The target is the S4 RNA-binding domain of tyrosine–tRNA ligase from Staphylococcus aureus. Its sequence: TNIVEVLIETGISPSKRQAREDVNNGAIYINGERQQDVNYALAPEDKIDGEFTIIRRGKKKYFMVNYQ

The site combines hydrophobic and charged strand residues with neighboring loops and helices. The binder is an antibody Fv, starting from: VH: EVQLVESGGGLVQPGGSLRLSCAASGFTFSLFSMNWVRQAPGKGLEWVGEIFSKRRGGTTHYAESVKGRFTISRDDSKNSLYLQMNSLKTEDTAVYYCARLGGLLPPSFHEKLNEAPWGQGTTVTVSS VL: DIVMTQTPLSLSVTPGQPASISCKSSQSLLDRYGITFLNWVLQKPGQSPQRLIYEADYRDSGVPDRFSGSGSGTDFTLKISRVEAEDVGVYYCMQSYDLITFGQGTKLEIK

Backbone model:
């Protein structure tokens, strides 16, 4: 699943344009690591304990993606 | 438990080469950027360089003092980080630590995932 | 490179008394999204370094609540409300805004 689509679906970013800008500008962290590739696809390795991924935008916006 | 264990230190003459290794365990090594930090005898901490995770492009960055002489690499299949040191100088004498300098996870998320572990260090002495 | 300047470089404290360590950066460590890339690291005698504080004021897991970080932009402070014998060591501020640099360190001793 592409990072831009995830940012839209979770509400972290309000539009695809903003999502791409957020990624390019270094605002997006996946499991605490900055991701700046707009073509990045979430992978099985991004699952903490096989269960979830934490996505963060800036200081205050975070979302836990549960794979349940 | 999360562990980082350095090895490969030793005595080497100026102009020589040495390769350090860092074995990681207790976490998914491939997810994280890794760093080398050194400490000369009686001195403070000095960052040497970093390597991004493969999912972040695997790129390397170096302190100016080592650029062109040191190369950081990783082998995710072996949970291992490496530092190749060439053209060594007496100023490179230090304890070398590998470290996960920490991610930016929100407070109170999974304690082990927000850890910033350091190894015990391995000593490099560059002397005639 | 971003220069990190710590004061004092050495500090001697009576057990139970507070301690305060200052760190100044040569440029702002606050990004446009509100994250401050300032960390505090402690190296106890004979041990490897360990992170205490990240993002200026978030305590790492297992760090006692007598440790607190504060500051913004270029001026940062680490406070210990009541110093204990186990707190001795060298405290470093570390920026990760642009590459990584450490302050010179502040040696904390018990008197």

All structures and binding effects here are computed, not measured. Numbering is sequential along each chain. Binder residues are marked heavy or light; all others are the target's.

Q: What follows from serine in place of heavy Arg55, phenylalanine in place of heavy Leu105 and arginine in place of heavy His110?

A: Computed binding is about unchanged. Heavy Phe105 adds packing against Ile48 and heavy Arg110 forms a salt bridge with Asp49, but light Tyr33 leaves Arg57. The starting design stays.

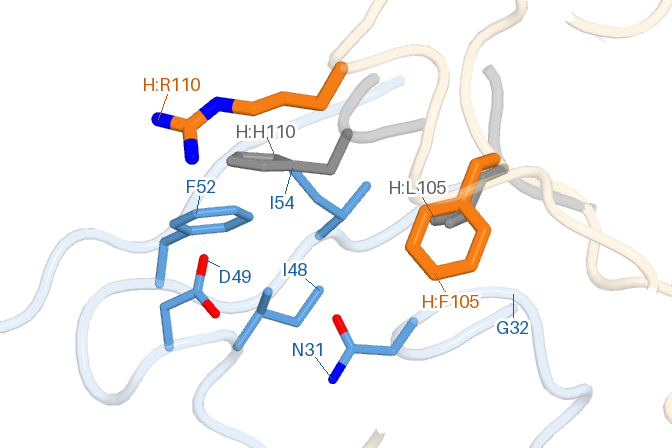
Heavy Phe105 and heavy Arg110 with target Ile48, Asp49 and Phe52; old side chains are gray, new ones orange and target residues blue. In every panel, a dashed line is a polar contact in that particular model; a bond that most other predictions lack is treated as absent in the text.

Q: What about methionine in place of heavy Arg55, glycine in place of heavy Leu101, valine in place of heavy Leu104 and aspartate in place of light Arg32?

A: This variant is computed to be strongly unfavorable, with no reliable pose. Heavy Leu104 normally lies against Tyr29 and hydrogen-bonds through its backbone to Gly32 and Arg56. Valine might disturb this, but no replacement is isolated.

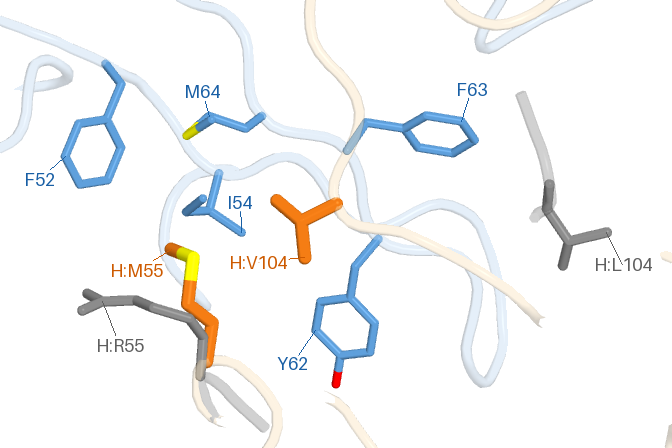
Heavy Val104 and heavy Met55 with target Phe52, Ile54 and Tyr62, the old binder overlaid.

Q: How does a variant fare with histidine in place of heavy Leu31 and tryptophan in place of both heavy Pro106 and heavy Phe109?

A: Computed binding goes down sharply, and the pose is uncertain. The proline originally meets Tyr62, and the phenylalanine Ile54 and Met64; two tryptophans may crowd these strands.

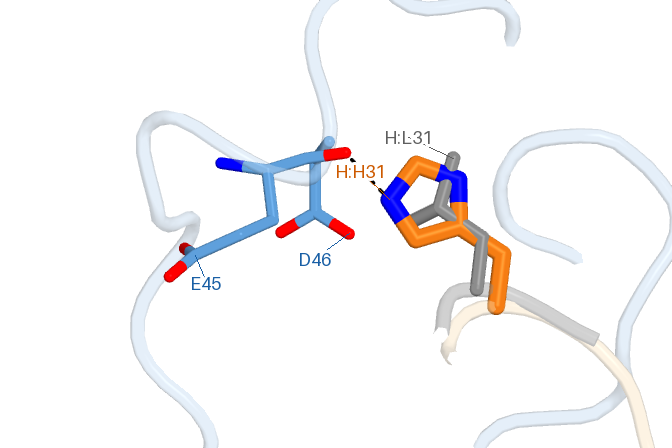
Heavy His31 with target Glu45 and Asp46.

Q: What comes of isoleucine in place of heavy Leu104 and arginine in place of heavy His110?

A: The modelled interaction holds about level, and neither is kept. Isoleucine preserves the Tyr29 packing and backbone hydrogen bonds. Arginine pairs with Asp49 and Glu51, perhaps only repaying the cost of removing water from the charges.

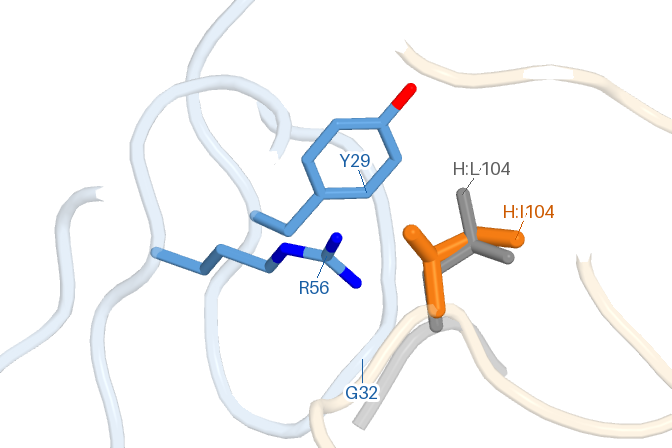
Heavy Ile104 with target Tyr29, Gly32 and Arg56.

Q: What happens with arginine in place of heavy Ser33, glutamine in place of heavy Leu105, valine in place of heavy His110 and aspartate in place of light Ile35?

A: The modelled interaction gets weaker. Salt bridges form with Glu33 and Arg56, but the pose shifts, losing serine's hydrogen bonds to Glu33, leucine's packing on Ile54 and isoleucine's on Tyr29. Charge pairing seems a poor substitute for that fit.

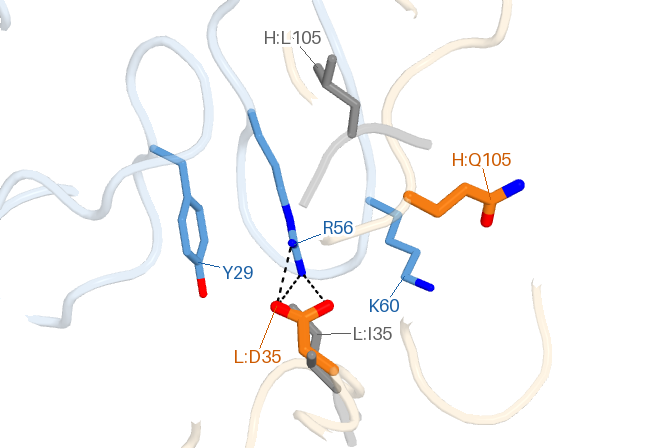
Light Asp35 and heavy Gln105 with target Tyr29, Arg56 and Lys60, the old binder overlaid.

Q: And just serine in place of heavy Arg55 with phenylalanine in place of heavy Leu105?

A: This variant is predicted to bind more tightly and becomes the best design so far. Serine retains the Tyr40 contact and the backbone bond to Gln35, which needs no long side chain. Phenylalanine covers Asn31, Gly32 and Ile54 as leucine did, possibly more fully, and heavy Lys54 gains a salt bridge to Glu45. In the first variant, heavy Arg110 apparently offsets this pair's benefit.

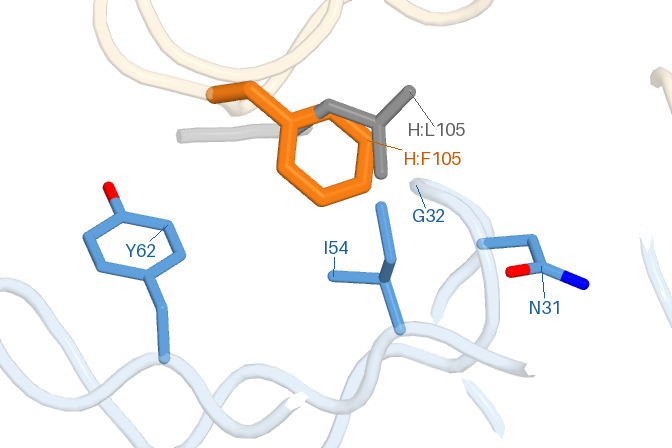
Heavy Phe105 with target Asn31, Gly32 and Ile54.

Q: What is the effect of alanine in place of heavy Ser53, arginine in place of heavy His110 and lysine in place of heavy Glu111?

A: Computed binding hardly moves, so none is adopted. Alanine settles against Glu33 and arginine against Phe52, while heavy Phe105 loses Ile54; gains and losses may cancel.

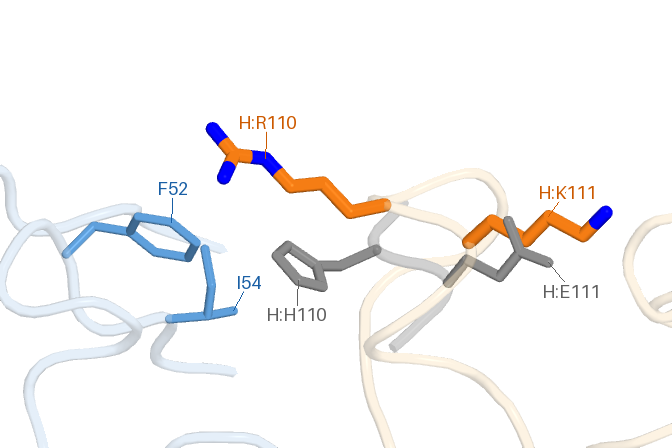
Heavy Arg110 and heavy Lys111 with target Phe52 and Ile54.

Q: What about methionine in place of heavy Leu31, arginine in place of heavy His110, aspartate in place of heavy Lys112 and glycine in place of light Asp98?

A: Computed binding goes up, and all four carry forward. In CDR-H1, where leucine only grazed the target, flexible methionine rests on Asn31 and Ile48. Heavy Phe109 also gains Phe52. The other replacements make little or no contact, so methionine is a plausible but unproven cause.

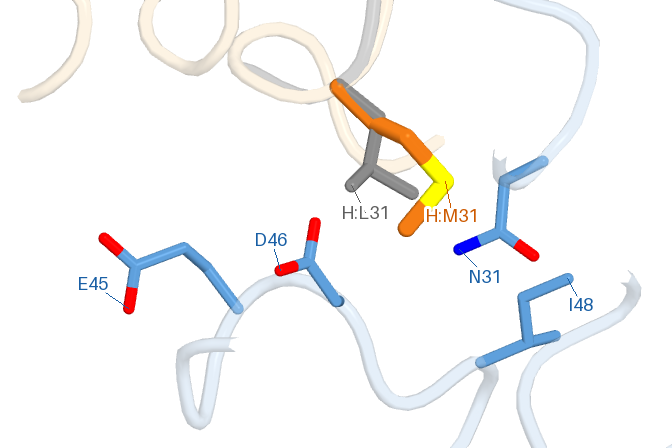
Heavy Met31 with target Asn31 and Ile48.

Q: What follows from lysine in place of heavy Met31, asparagine in place of heavy Phe32, aspartate in place of heavy Pro106 and glutamine in place of light Glu55?

A: The modelled interaction gets far weaker, leaving no dependable pose. Charges replace nonpolar side chains that lay against Ile48 and Ile54, and glutamine cannot keep the salt bridge to Arg56. Either could contribute.

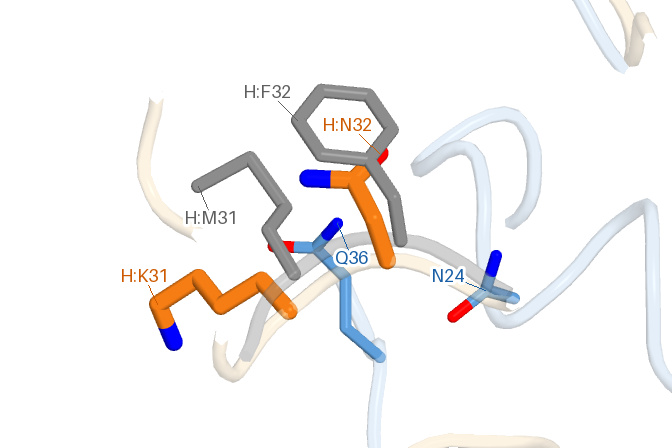
Heavy Lys31 and heavy Asn32 with target Asn24 and Gln36, the old binder overlaid.

Q: How do lysine in place of heavy Glu111 and valine in place of heavy Asn114 fare?

A: The pair is computed to be roughly neutral and is not kept. Neither CDR-H3 position holds a steady target contact before or after.

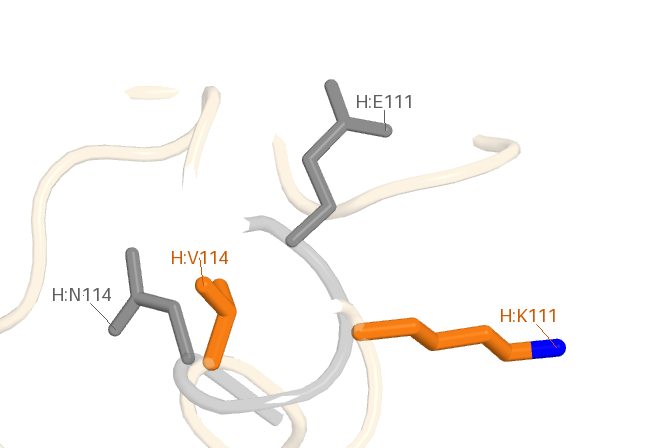
Heavy Lys111 and heavy Val114, with no target residue near enough to draw.

Q: What comes of alanine in place of heavy Ser53, glycine in place of heavy Ser108 and aspartate in place of light Arg32?

A: The modelled interaction gets stronger, making this the best design so far. Alanine packs against Glu33, which serine only brushed; the other two make no steady contact. The same alanine contact appears in an earlier neutral variant, so contacts alone do not explain the gain.

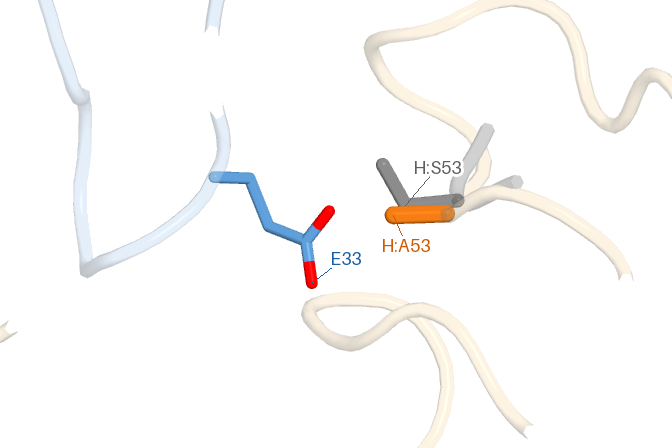
Heavy Ala53 with target Glu33.

Q: What happens with leucine in place of heavy Pro106 and isoleucine in place of light Phe37?

A: The variant is predicted to bind more weakly. Leucine keeps Tyr62 but loses Ile54, and heavy Leu104 loses its Tyr29 packing and Gly32 bond. Proline's rigid ring may hold CDR-H3 in shape, though the light replacement could also matter.

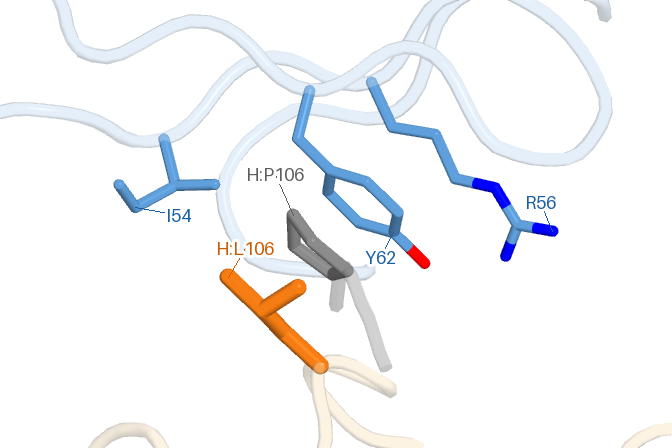
Heavy Leu106 with target Ile54, Arg56 and Tyr62.

Q: And tyrosine in place of both heavy Phe109 and heavy Arg110?

A: Computed binding goes down steeply. Heavy Tyr109 leaves the patch of Phe52, Ile54 and Met64, heavy Tyr110 takes over part of it, and the loop loses backbone bonds to Gly32 and Arg56. The hydroxyl of heavy Tyr109 may suit that nonpolar spot poorly, or its neighbor may displace it.

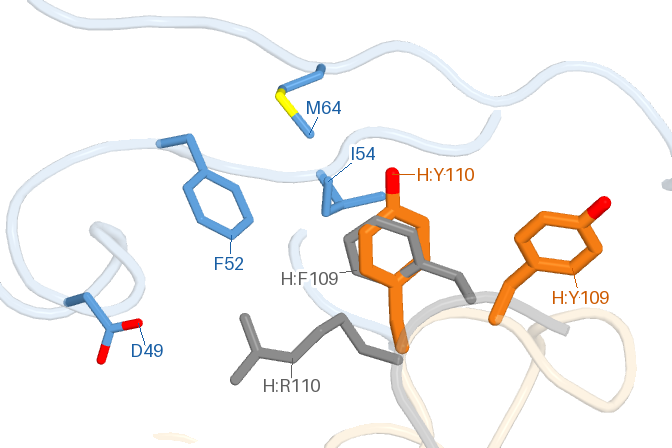
Heavy Tyr109 and heavy Tyr110 with target Phe52, Ile54 and Met64.

Q: What is the effect of isoleucine in place of heavy Ser33 and tyrosine in place of heavy Leu104?

A: The pair is computed to be very unfavorable, with no trustworthy pose. Isoleucine lacks the hydroxyl that bonds to Glu33, and tyrosine may be too bulky beside Tyr29.

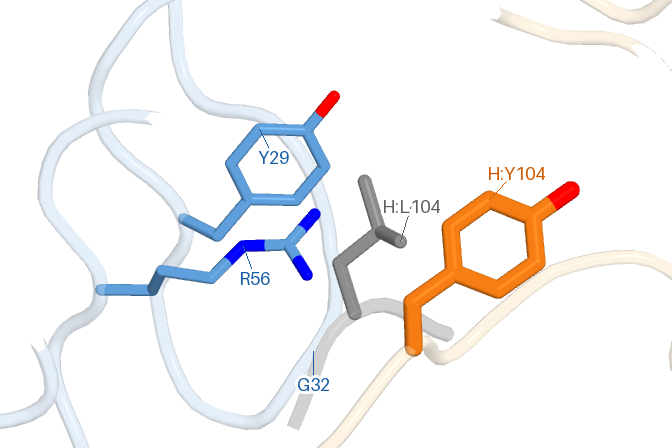
Heavy Tyr104 with target Tyr29, Gly32 and Arg56.

Q: What about tyrosine in place of heavy Arg56 and aspartate in place of heavy Leu104?

A: This variant is predicted to bind far more weakly, and its placement is uncertain. Tyrosine cannot reproduce arginine's salt bridge with Glu33, while aspartate puts a charge where leucine met Tyr29. Both are plausible costs.

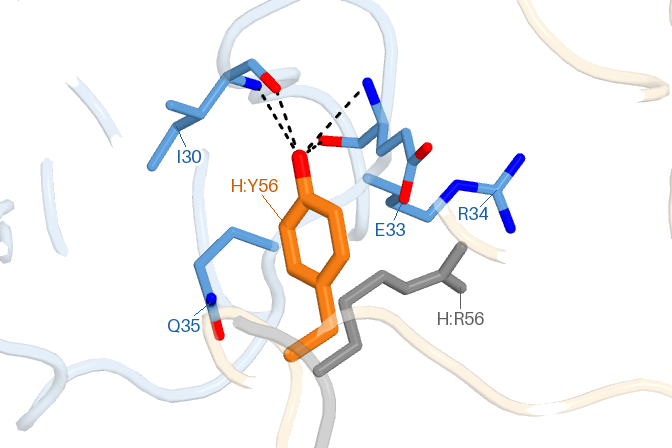
Heavy Tyr56 with target Glu33, Arg34 and Gln35.

Q: What follows from glutamate in place of both heavy Pro107 and light Tyr33, with glutamine in place of light Gly34?

A: The modelled interaction gets much weaker. Light Glu33 touches Ala27 and Gly58 but lacks tyrosine's hydrogen bonds to Asn25 and Lys59 and its packing against Arg57. Heavy Leu104 also loses its backbone bonds, perhaps because removing proline loosens the loop.

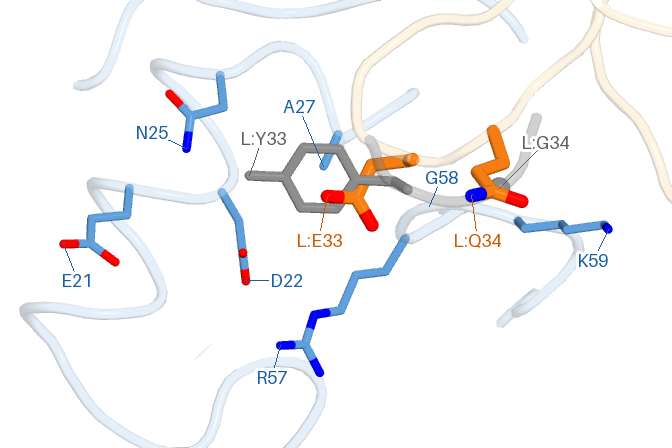
Light Glu33 and light Gln34 with target Asn25, Ala27, Arg57 and Lys59.

Q: How do glycine in place of heavy Met31 and phenylalanine in place of heavy Leu104 fare?

A: Computed binding goes down. Glycine has no side chain to reach Asn31 and Ile48. Phenylalanine loses Tyr29 and merely skims Gly32 and Arg56, suggesting that shape matters here as well as hydrophobicity.

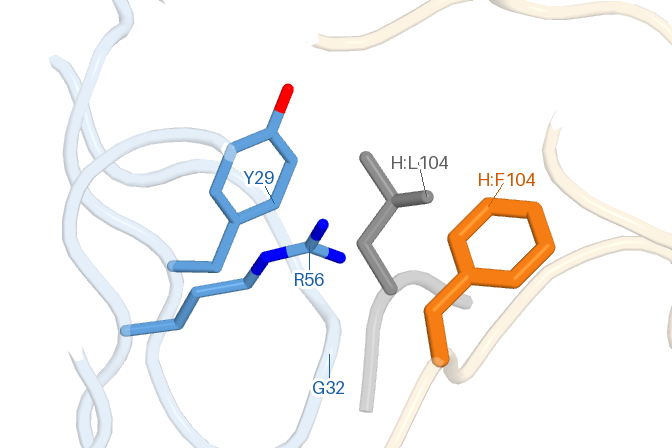
Heavy Phe104 with target Tyr29, Gly32 and Arg56.

The best design overall carries heavy Met31, heavy Ala53, heavy Ser55, heavy Phe105, heavy Gly108, heavy Arg110, heavy Asp112, light Asp32 and light Gly98. It is predicted to bind far more tightly than the start, with a confidently modelled interface. Its sequence: VH: EVQLVESGGGLVQPGGSLRLSCAASGFTFSMFSMNWVRQAPGKGLEWVGEIFAKSRGGTTHYAESVKGRFTISRDDSKNSLYLQMNSLKTEDTAVYYCARLGGLFPPGFREDLNEAPWGQGTTVTVSS VL: DIVMTQTPLSLSVTPGQPASISCKSSQSLLDDYGITFLNWVLQKPGQSPQRLIYEADYRDSGVPDRFSGSGSGTDFTLKISRVEAEDVGVYYCMQSYGLITFGQGTKLEIK

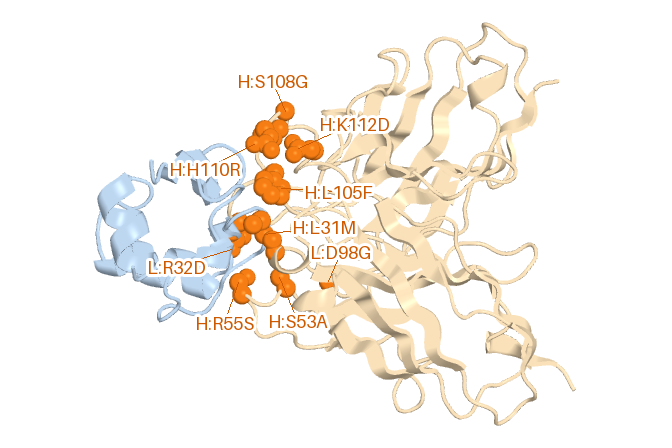
The whole complex, target pale blue and binder pale orange, with side chains that differ from the start as orange spheres.

For this target, the predictions favor a closely fitted, nonpolar CDR-H3 across the strands: medium-sized aliphatic heavy Leu104 on Tyr29, heavy Phe105 over Asn31 and Gly32, rigid heavy Pro106 on Ile54 and Tyr62, and heavy Phe109 on Phe52, Ile54 and Met64. The loop's backbone bonds to Gly32 and Arg56, while hydrophobic heavy Met31 and heavy Leu113 cover Ile48.

Around this core, they favor specific polar partners: the hydroxyl of heavy Ser33 and the positive charge of heavy Arg56 for Glu33, heavy Lys54 for Glu45, and acidic light Glu55 for Arg56. Aromatic light Tyr33 and aliphatic light Ile35 hold the region around Asn25 and Lys59, and small side chains suffice at heavy positions 53 and 55.

Because replacements come in groups, these individual preferences are inferences. The predictions disfavor variants with aromatic or charged residues at heavy position 104, larger residues at heavy positions 106 and 109, or new salt bridges gained at the expense of existing packing and hydrogen bonds.